Interviewer: The target is "Transcriptional regulatory protein, C terminal" from Enterobacterales, possibly a single domain of it: MKYIINLIITFDPDSRLLMLRDNDQLTIGLSKPGNRLLIELVKNNRNELTRETLIKHVWEDYGFSPSSATLSNHISELRKAFEALGVSKDILLTVPRVGFKMDAEIHPETKPPKEDGSVEMVAPRGYHE

The starting nanobody, numbered sequentially along its chain, is: QVQLVETGGGLVQPGGSLRLSCTASGFTFSNYLMNWVRQAPGKGLEWLSLINHGIGFISYADSVKGRFTISRDNAKNTLYLQMNSLQPDDTAVYFCARASGLGIGTGTVRFDHWGQGTQVTVSS

Backbone model:
């Protein structure tokens, strides 16, 4: 599932890509841990996540033993990705002595509604406009 | 068609300065992350600097940090590189390049267009 972030960014977790919603001329690639980190932040948008929770879900559950700086380095990766797209890094906040919080407007990418009233088009001529 | 045209190269003495320009046409310049790249004689390409469309994201290679300054003027469709404290090992052809992808976690940039380049020679 793709996400629309702050109405202007498309996040594609399957491809590990960020891009502007209406301009896919530049794609920003994320590392595998950076991608998993962003998934966690997006799914818990506007909620504080502890460093311990993030380390567990992004690294330890996948069999990795991260260093003390690993989480901070990948937070920096995400902030740089948003900055490269011209988006403020205020979207991703440090919560002192606790961890991190994403603060954004997030929606799943949706298709337009299928028309349910197929309209048989009659030729529009027959009266003055 | 996309065109990038570099100007401002030339011969300069060590310690001197040059300002390169890259004029863009055939695309919406203000939508793209732009780069400077150089190729010294007999060597491969070396990435030097990038600037995003909003100018809030700028990065430099360590070899030029503090000496070179990237900037852009979206109204003029022009990318700039101010080069100060030039040394003989800065001698190269300098290219303006348009990015199509940026791997932040890998530190990589993918280019889809670049110009013909402009020669910079630093010699006494």
């Amino acid at each position: 599932m793709k996400y629309i972030i702050n109405l202007i960014i498309t996040f594609d977790p399957d491809s590990r890509l960020l891009m502007l919603r209406d301009n896919d001329q530049l794609t920003i690639g994320l590392s595998k841990p950076g991608n998993r980190l962003l998934i966690e932040l997006v799914k818990n948008n506007r909620n504080e996540l502890t460093r311990e929770t993030l380390i567990k879900h992004v690294w330890e559950d996948y069999g990795f033993s991260p260093s003390s700086a690993t989480l901070s380095n990948h937070i920096s990766e995400l902030r740089k990705a948003f900055e490269a797209l011209g988006v403020s890094k205020d979207i991703l906040l440090t919560v002192p002595r606790v961890g991190f919080k994403m603060d954004a407007e997030i929606h799943p990418e949706t298709k337009p509604p299928k028309e349910d009233g197929s309209v048989e088009m009659v030729a529009p001529r027959g009266y003055h406009e | 068609q996309v065109q990038l045209v570099e100007t401002g190269g030339g011969l300069v003495q060590p310690g001197g300065s040059l300002r390169l320009s890259c004029t863009a046409s055939g695309f919406t310049f203000s939508n793209y992350l732009m780069n400077w790249v150089r190729q010294a004689p007999g060597k491969g390409l070396e990435w030097l600097s990038l600037i995003n469309h909003g100018i809030g994201f700028i990065s430099y290679a360590d070899s030029v940090k503090g000496r070179f300054t990237i900037s852009r003027d979206n109204a003029k469709n022009t990318l700039y590189l101010q080069m100060n404290s030039l040394q003989p090992d800065d001698t190269a052809v300098y290219f303006c390049a348009r990015a199509s992808g940026l791997g932040i976690g890998t530190g990589t940039v993918r280019f889809d267009h670049w110009g013909q380049g402009t020669q910079v020679t630093v010699s006494s």

Designer: All structures and binding outcomes here are predicted by a model, not measured.

Interviewer: What does L102Y+G105N do in the binder's CDR3 loop?

Designer: Computed binding goes down. The pair adds an aromatic ring and replaces a flexible glycine, but neither this variant nor the start has a reliable placement on the target, so contacts cannot explain the drop. The start remains our baseline, the best design so far.

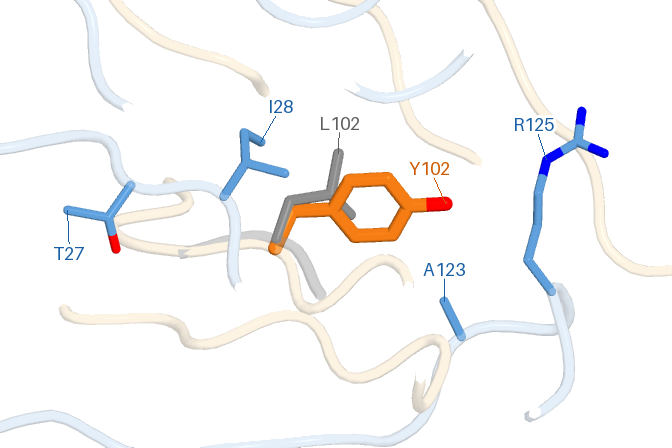
L102Y is shown near target Thr27 and Ile28, with the old binder laid onto the new pose, the old side chain gray, the new one orange and target residues blue. Each close-up shows one of several predicted models, with close polar atoms joined by dashes; only those that persist from model to model count as bonds in the text.

Interviewer: How about S100T+I104H, in the same loop?

Designer: That variant is predicted to bind worse. Position 100 gains a methyl group, while 104 trades a hydrocarbon side chain for a polar ring. The pose is still uncertain, and this comparison alone cannot separate the two mutations.

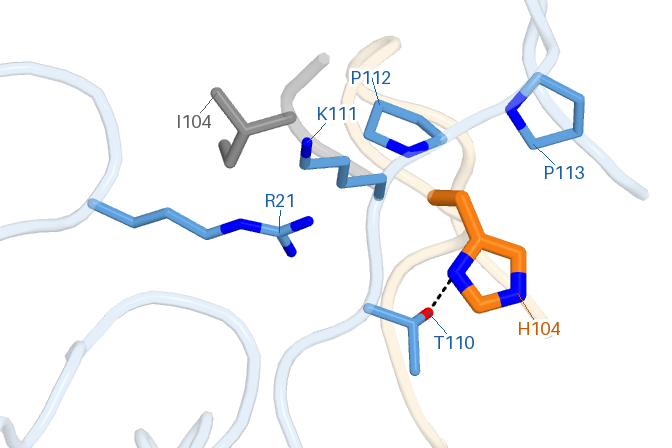
I104H appears with target Arg21, Lys111 and Pro112, with the old binder overlaid on the new pose.

Interviewer: What happens with F57E+L102I?

Designer: Predicted binding is weaker. An aromatic residue in CDR2 becomes acidic, and the branch in side chain 102 moves closer to the backbone. Either could matter, and there is no dependable pose to judge from.

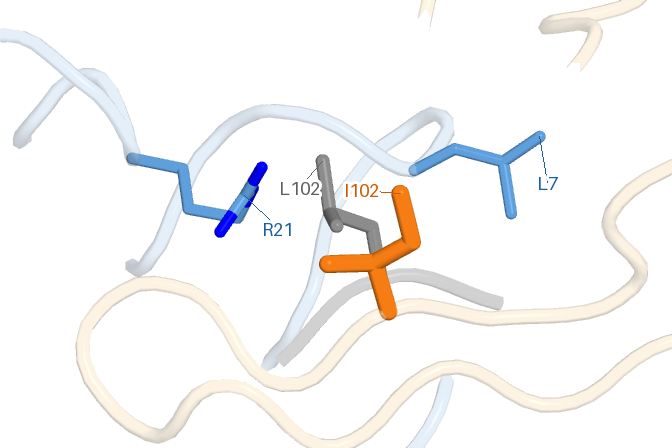
L102I is drawn beside target Leu7 and Arg21, with the old binder superimposed on the new pose.

Interviewer: And F57N alone?

Designer: It is predicted to be harmful. As a single mutation, it suggests that the binder's Phe57 offers something a small polar amide lacks, perhaps a broad hydrophobic surface. No trustworthy contacts are available to confirm that.

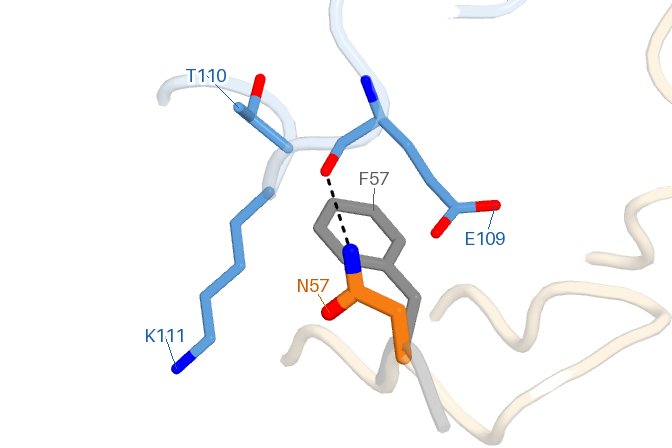
F57N is shown with target Glu109, Thr110 and Lys111, with the old binder laid onto the new pose.

Interviewer: What comes of Y32L+H53T?

Designer: The nanobody is less likely to bind, by the model. CDR1 and CDR2 each lose a ring capable of both packing and hydrogen bonding. With the placement unresolved, I cannot say which loss matters.

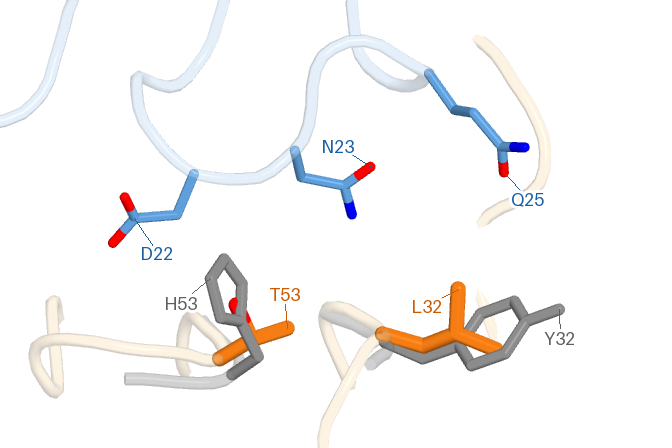
Y32L+H53T appears near target Asp22, Asn23 and Gln25, with the old binder overlaid on the new pose.

Interviewer: What about N31L in CDR1?

Designer: Predicted binding is about the same. Exchanging an amide for a hydrophobic group of similar size brings no clear benefit and leaves the pose unsettled, so the baseline keeps Asn31.

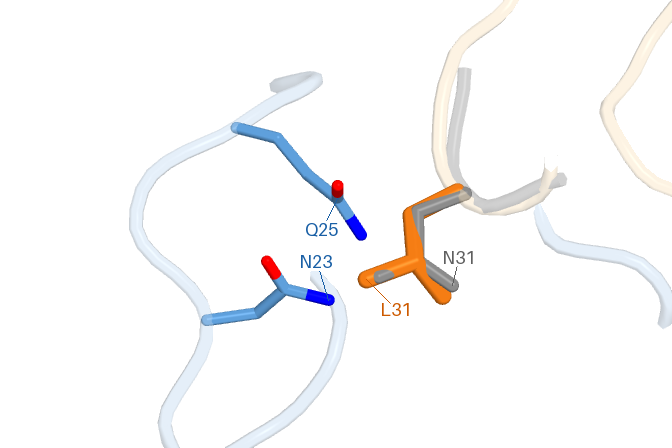
N31L is shown beside target Asn23 and Gln25.

Interviewer: How does I104T fare?

Designer: Computed binding goes down. Threonine branches like isoleucine but is smaller and carries a hydroxyl, so position 104 may need a larger nonpolar surface. That is an inference from chemistry, since the pose remains unreliable.

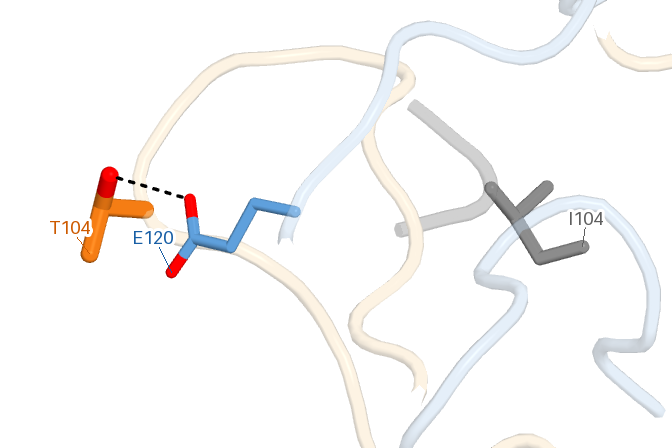
I104T is drawn with target Glu120, with the old binder superimposed on the new pose.

Interviewer: And L102A+G103E?

Designer: The pair is predicted to bind worse. It trims a leucine to a methyl group and puts a charged side chain on the neighbouring position. There are no credible contacts to assign the effect to either.

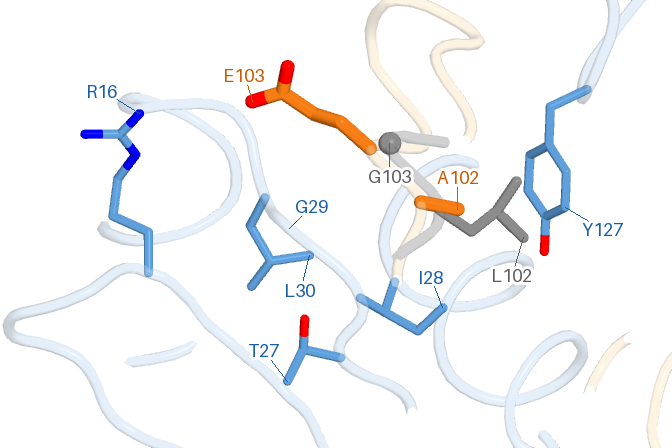
L102A+G103E appears with target Arg16 and Thr27 through Leu30, with the old binder laid onto the new pose.

Interviewer: What does F57M+I104L give?

Designer: Predicted binding is weaker, and the start is still the baseline. Both positions stay hydrophobic, so shape may matter at one or both, although the model again offers no firm placement.

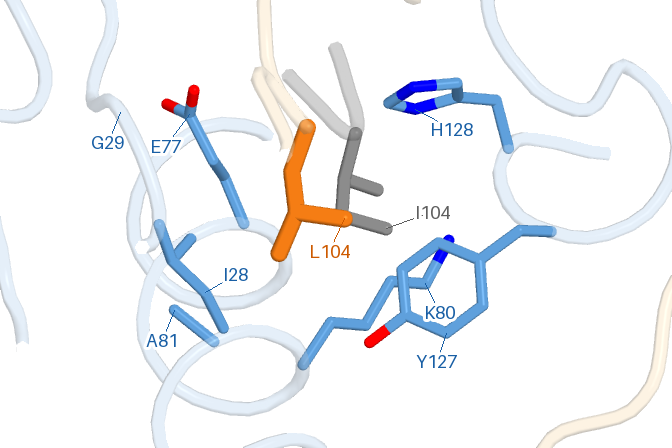
I104L is shown among target Ile28, Glu77, Lys80 and Ala81, with the old binder overlaid on the new pose.

Interviewer: What about S100T alone?

Designer: It is predicted to bind better and becomes the baseline. The nanobody now has a well-defined pose, in which the backbone of its Thr100 hydrogen bonds to the backbone of Thr27, in a target strand. Threonine's branched side chain favors extended conformations, so it may help CDR3 line up along that strand. This also points to His104 as the liability in S100T+I104H.

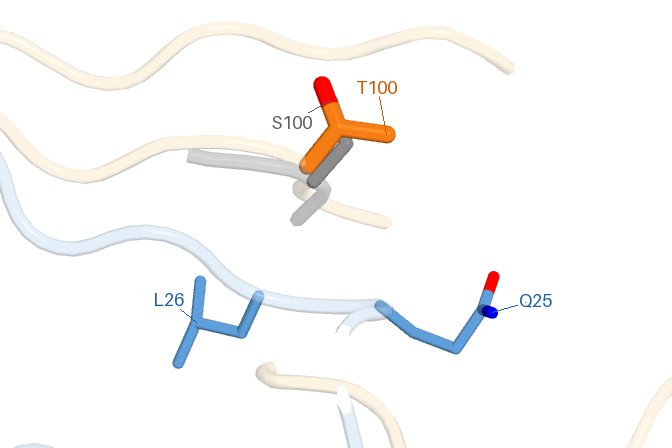
S100T is drawn beside target Gln25 and Leu26.

Interviewer: With Thr100 in place, what does A99L do?

Designer: That mutation is predicted to be harmful. The binder's Ala99 only grazes target Gln25, and with leucine there the model loses its clear pose. The larger side chain may crowd the base of CDR3 or alter its path, so alanine stays.

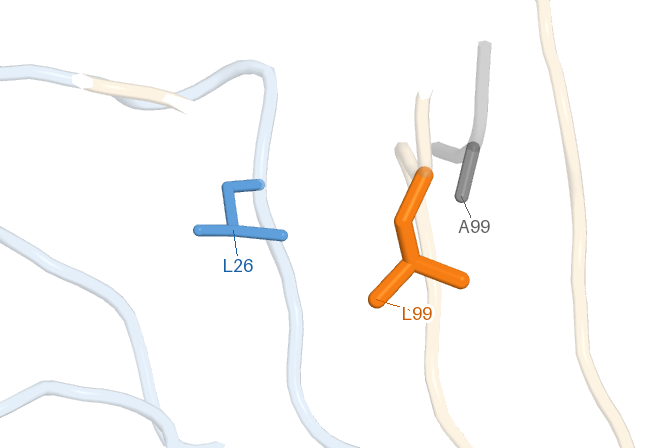
A99L is shown with target Leu26.

Interviewer: How does N31K+I55G turn out?

Designer: Predicted binding is far stronger, and both mutations join the baseline. Like Asn31 before it, the binder's Lys31 rests against target Asn23 and hydrogen bonds to it through the backbone, but it also reaches target Gln25. Position 55, in CDR2, makes no consistent target contact as either isoleucine or glycine.

The pose shifts too, and the binder's Ile104 gains packing against target Ile28. Lysine's long side chain may cover the target loop better, or glycine may let CDR2 relax. Since they arrive together, neither can take the credit alone.

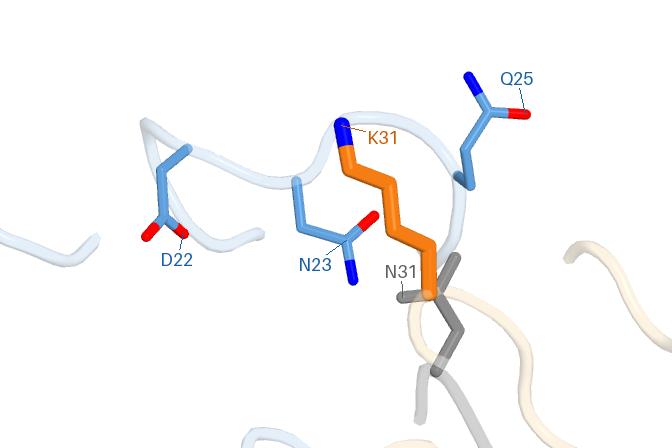
N31K appears beside target Asp22, Asn23 and Gln25.

Interviewer: What happens with K31R+T100S?

Designer: Computed binding goes down, so Lys31 and Thr100 stay. The binder's Arg31 keeps lysine's contacts and adds a hydrogen bond to the backbone of target Asp22. Ser100, however, loses the backbone hydrogen bond with target Thr27 and only brushes that residue and Gln25. Given the result for S100T alone, serine is the likelier cause, though arginine's own effect is not isolated. An added hydrogen bond in one place need not make up for a loss in another.

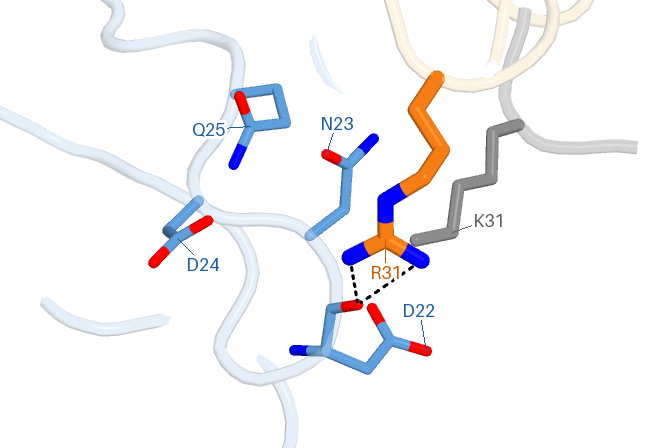
K31R is drawn with target Asp22, Asn23, Asp24 and Gln25.

Interviewer: And G56T+G103E?

Designer: This variant is more likely to bind, by the model, and becomes the baseline. The binder's Gly56 has no lasting target contact, whereas Thr56 lightly touches target Glu83 and Gly86. In CDR3, Glu103 packs against target Gly29, which Gly103 only skims.

Replacing glycines may add contact surface and stiffen the loops. No salt bridge appears for Glu103, so I would not credit its charge. G103E also occurs in the weaker L102A+G103E variant, and neither pair reveals its separate effect.

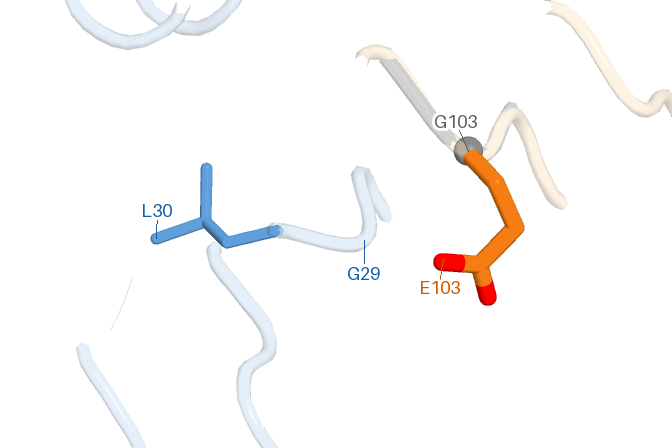
G103E is shown next to target Gly29 and Leu30.

Interviewer: What does A99S+I104W do?

Designer: It is predicted to bind far worse, and the baseline stands. Ser99 makes the same glancing contact with target Gln25 as alanine. The binder's Ile104 nestles between Ile28 on the target strand and Glu77, Lys80 and Ala81 on a target helix. Trp104 retains the backbone hydrogen bond with target Gly29, but it packs only against Glu77, and the pose shifts. The bulky ring probably fits poorly between strand and helix, although a contribution from Ser99 cannot be excluded.

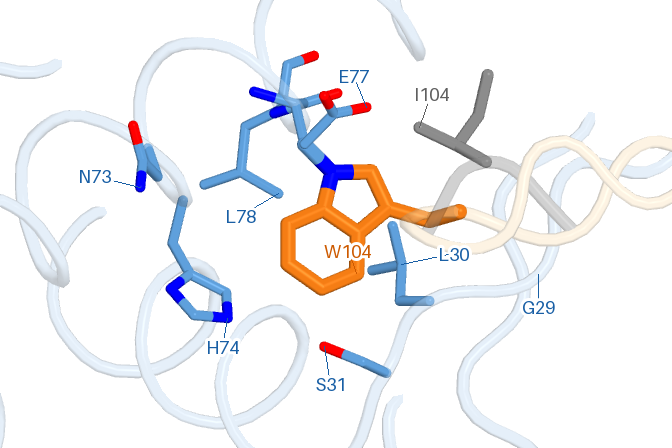
I104W appears with target Gly29, Leu30, His74 and Glu77.

Interviewer: Which design is best overall?

Designer: The one carrying N31K+I55G+G56T+S100T+G103E, which is predicted to bind far better than the start and has a confidently modelled interface. Its sequence is: QVQLVETGGGLVQPGGSLRLSCTASGFTFSKYLMNWVRQAPGKGLEWLSLINHGGTFISYADSVKGRFTISRDNAKNTLYLQMNSLQPDDTAVYFCARATGLEIGTGTVRFDHWGQGTQVTVSS

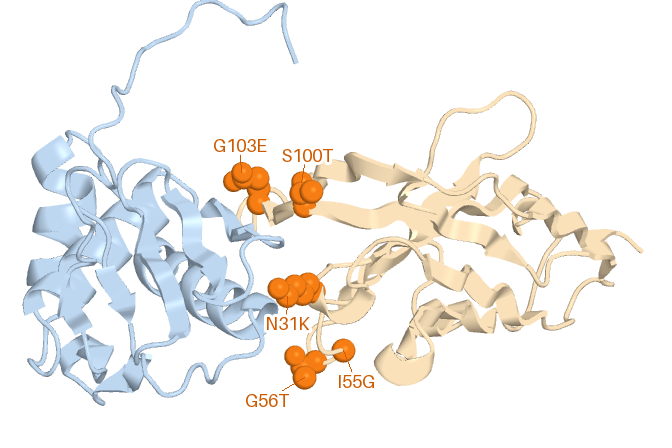
The whole final complex is shown with the target pale blue, the binder pale orange and the side chains that differ from the start as orange spheres.

Interviewer: So what does this target want from a binder?

Designer: The predictions favor a CDR3 that pairs with the target strand, backbone to backbone. The binder's Thr100 bonds this way with target Thr27, Leu102 with Thr27 and Gly29, and Ile104 with Gly29. Side chains complete the fit: Leu102 lies against target Ile28, Glu103 meets Gly29, Ile104 spans strand and helix, and Arg110 hydrogen bonds to Thr27. The clearest preferences are threonine over serine at 100 and a medium-sized, branched hydrophobic residue at 104, where no variant replacing isoleucine matches it.

In CDR1, the favored design covers the target loop before that strand. Its long Lys31 contacts target Asn23 and Gln25, aromatic Tyr32 packs and hydrogen bonds with Gln25, and hydrophobic Leu33 meets Leu26. CDR2 holds the end of the helix. There, polar Asn52 hydrogen bonds to the backbone of target Glu83 and Ala84, while the ring of Phe57 lies against both. The binder's His53 packs with target Leu20 and Leu85 and bonds to the latter's backbone.

The predictions argue against leucine at binder position 99, asparagine at 57, and polar or bulky aromatic residues at 104. They also lean toward keeping Tyr32, His53 and Leu102 and adopting Lys31 with Gly55 and Thr56 with Glu103, though that evidence comes from paired mutations.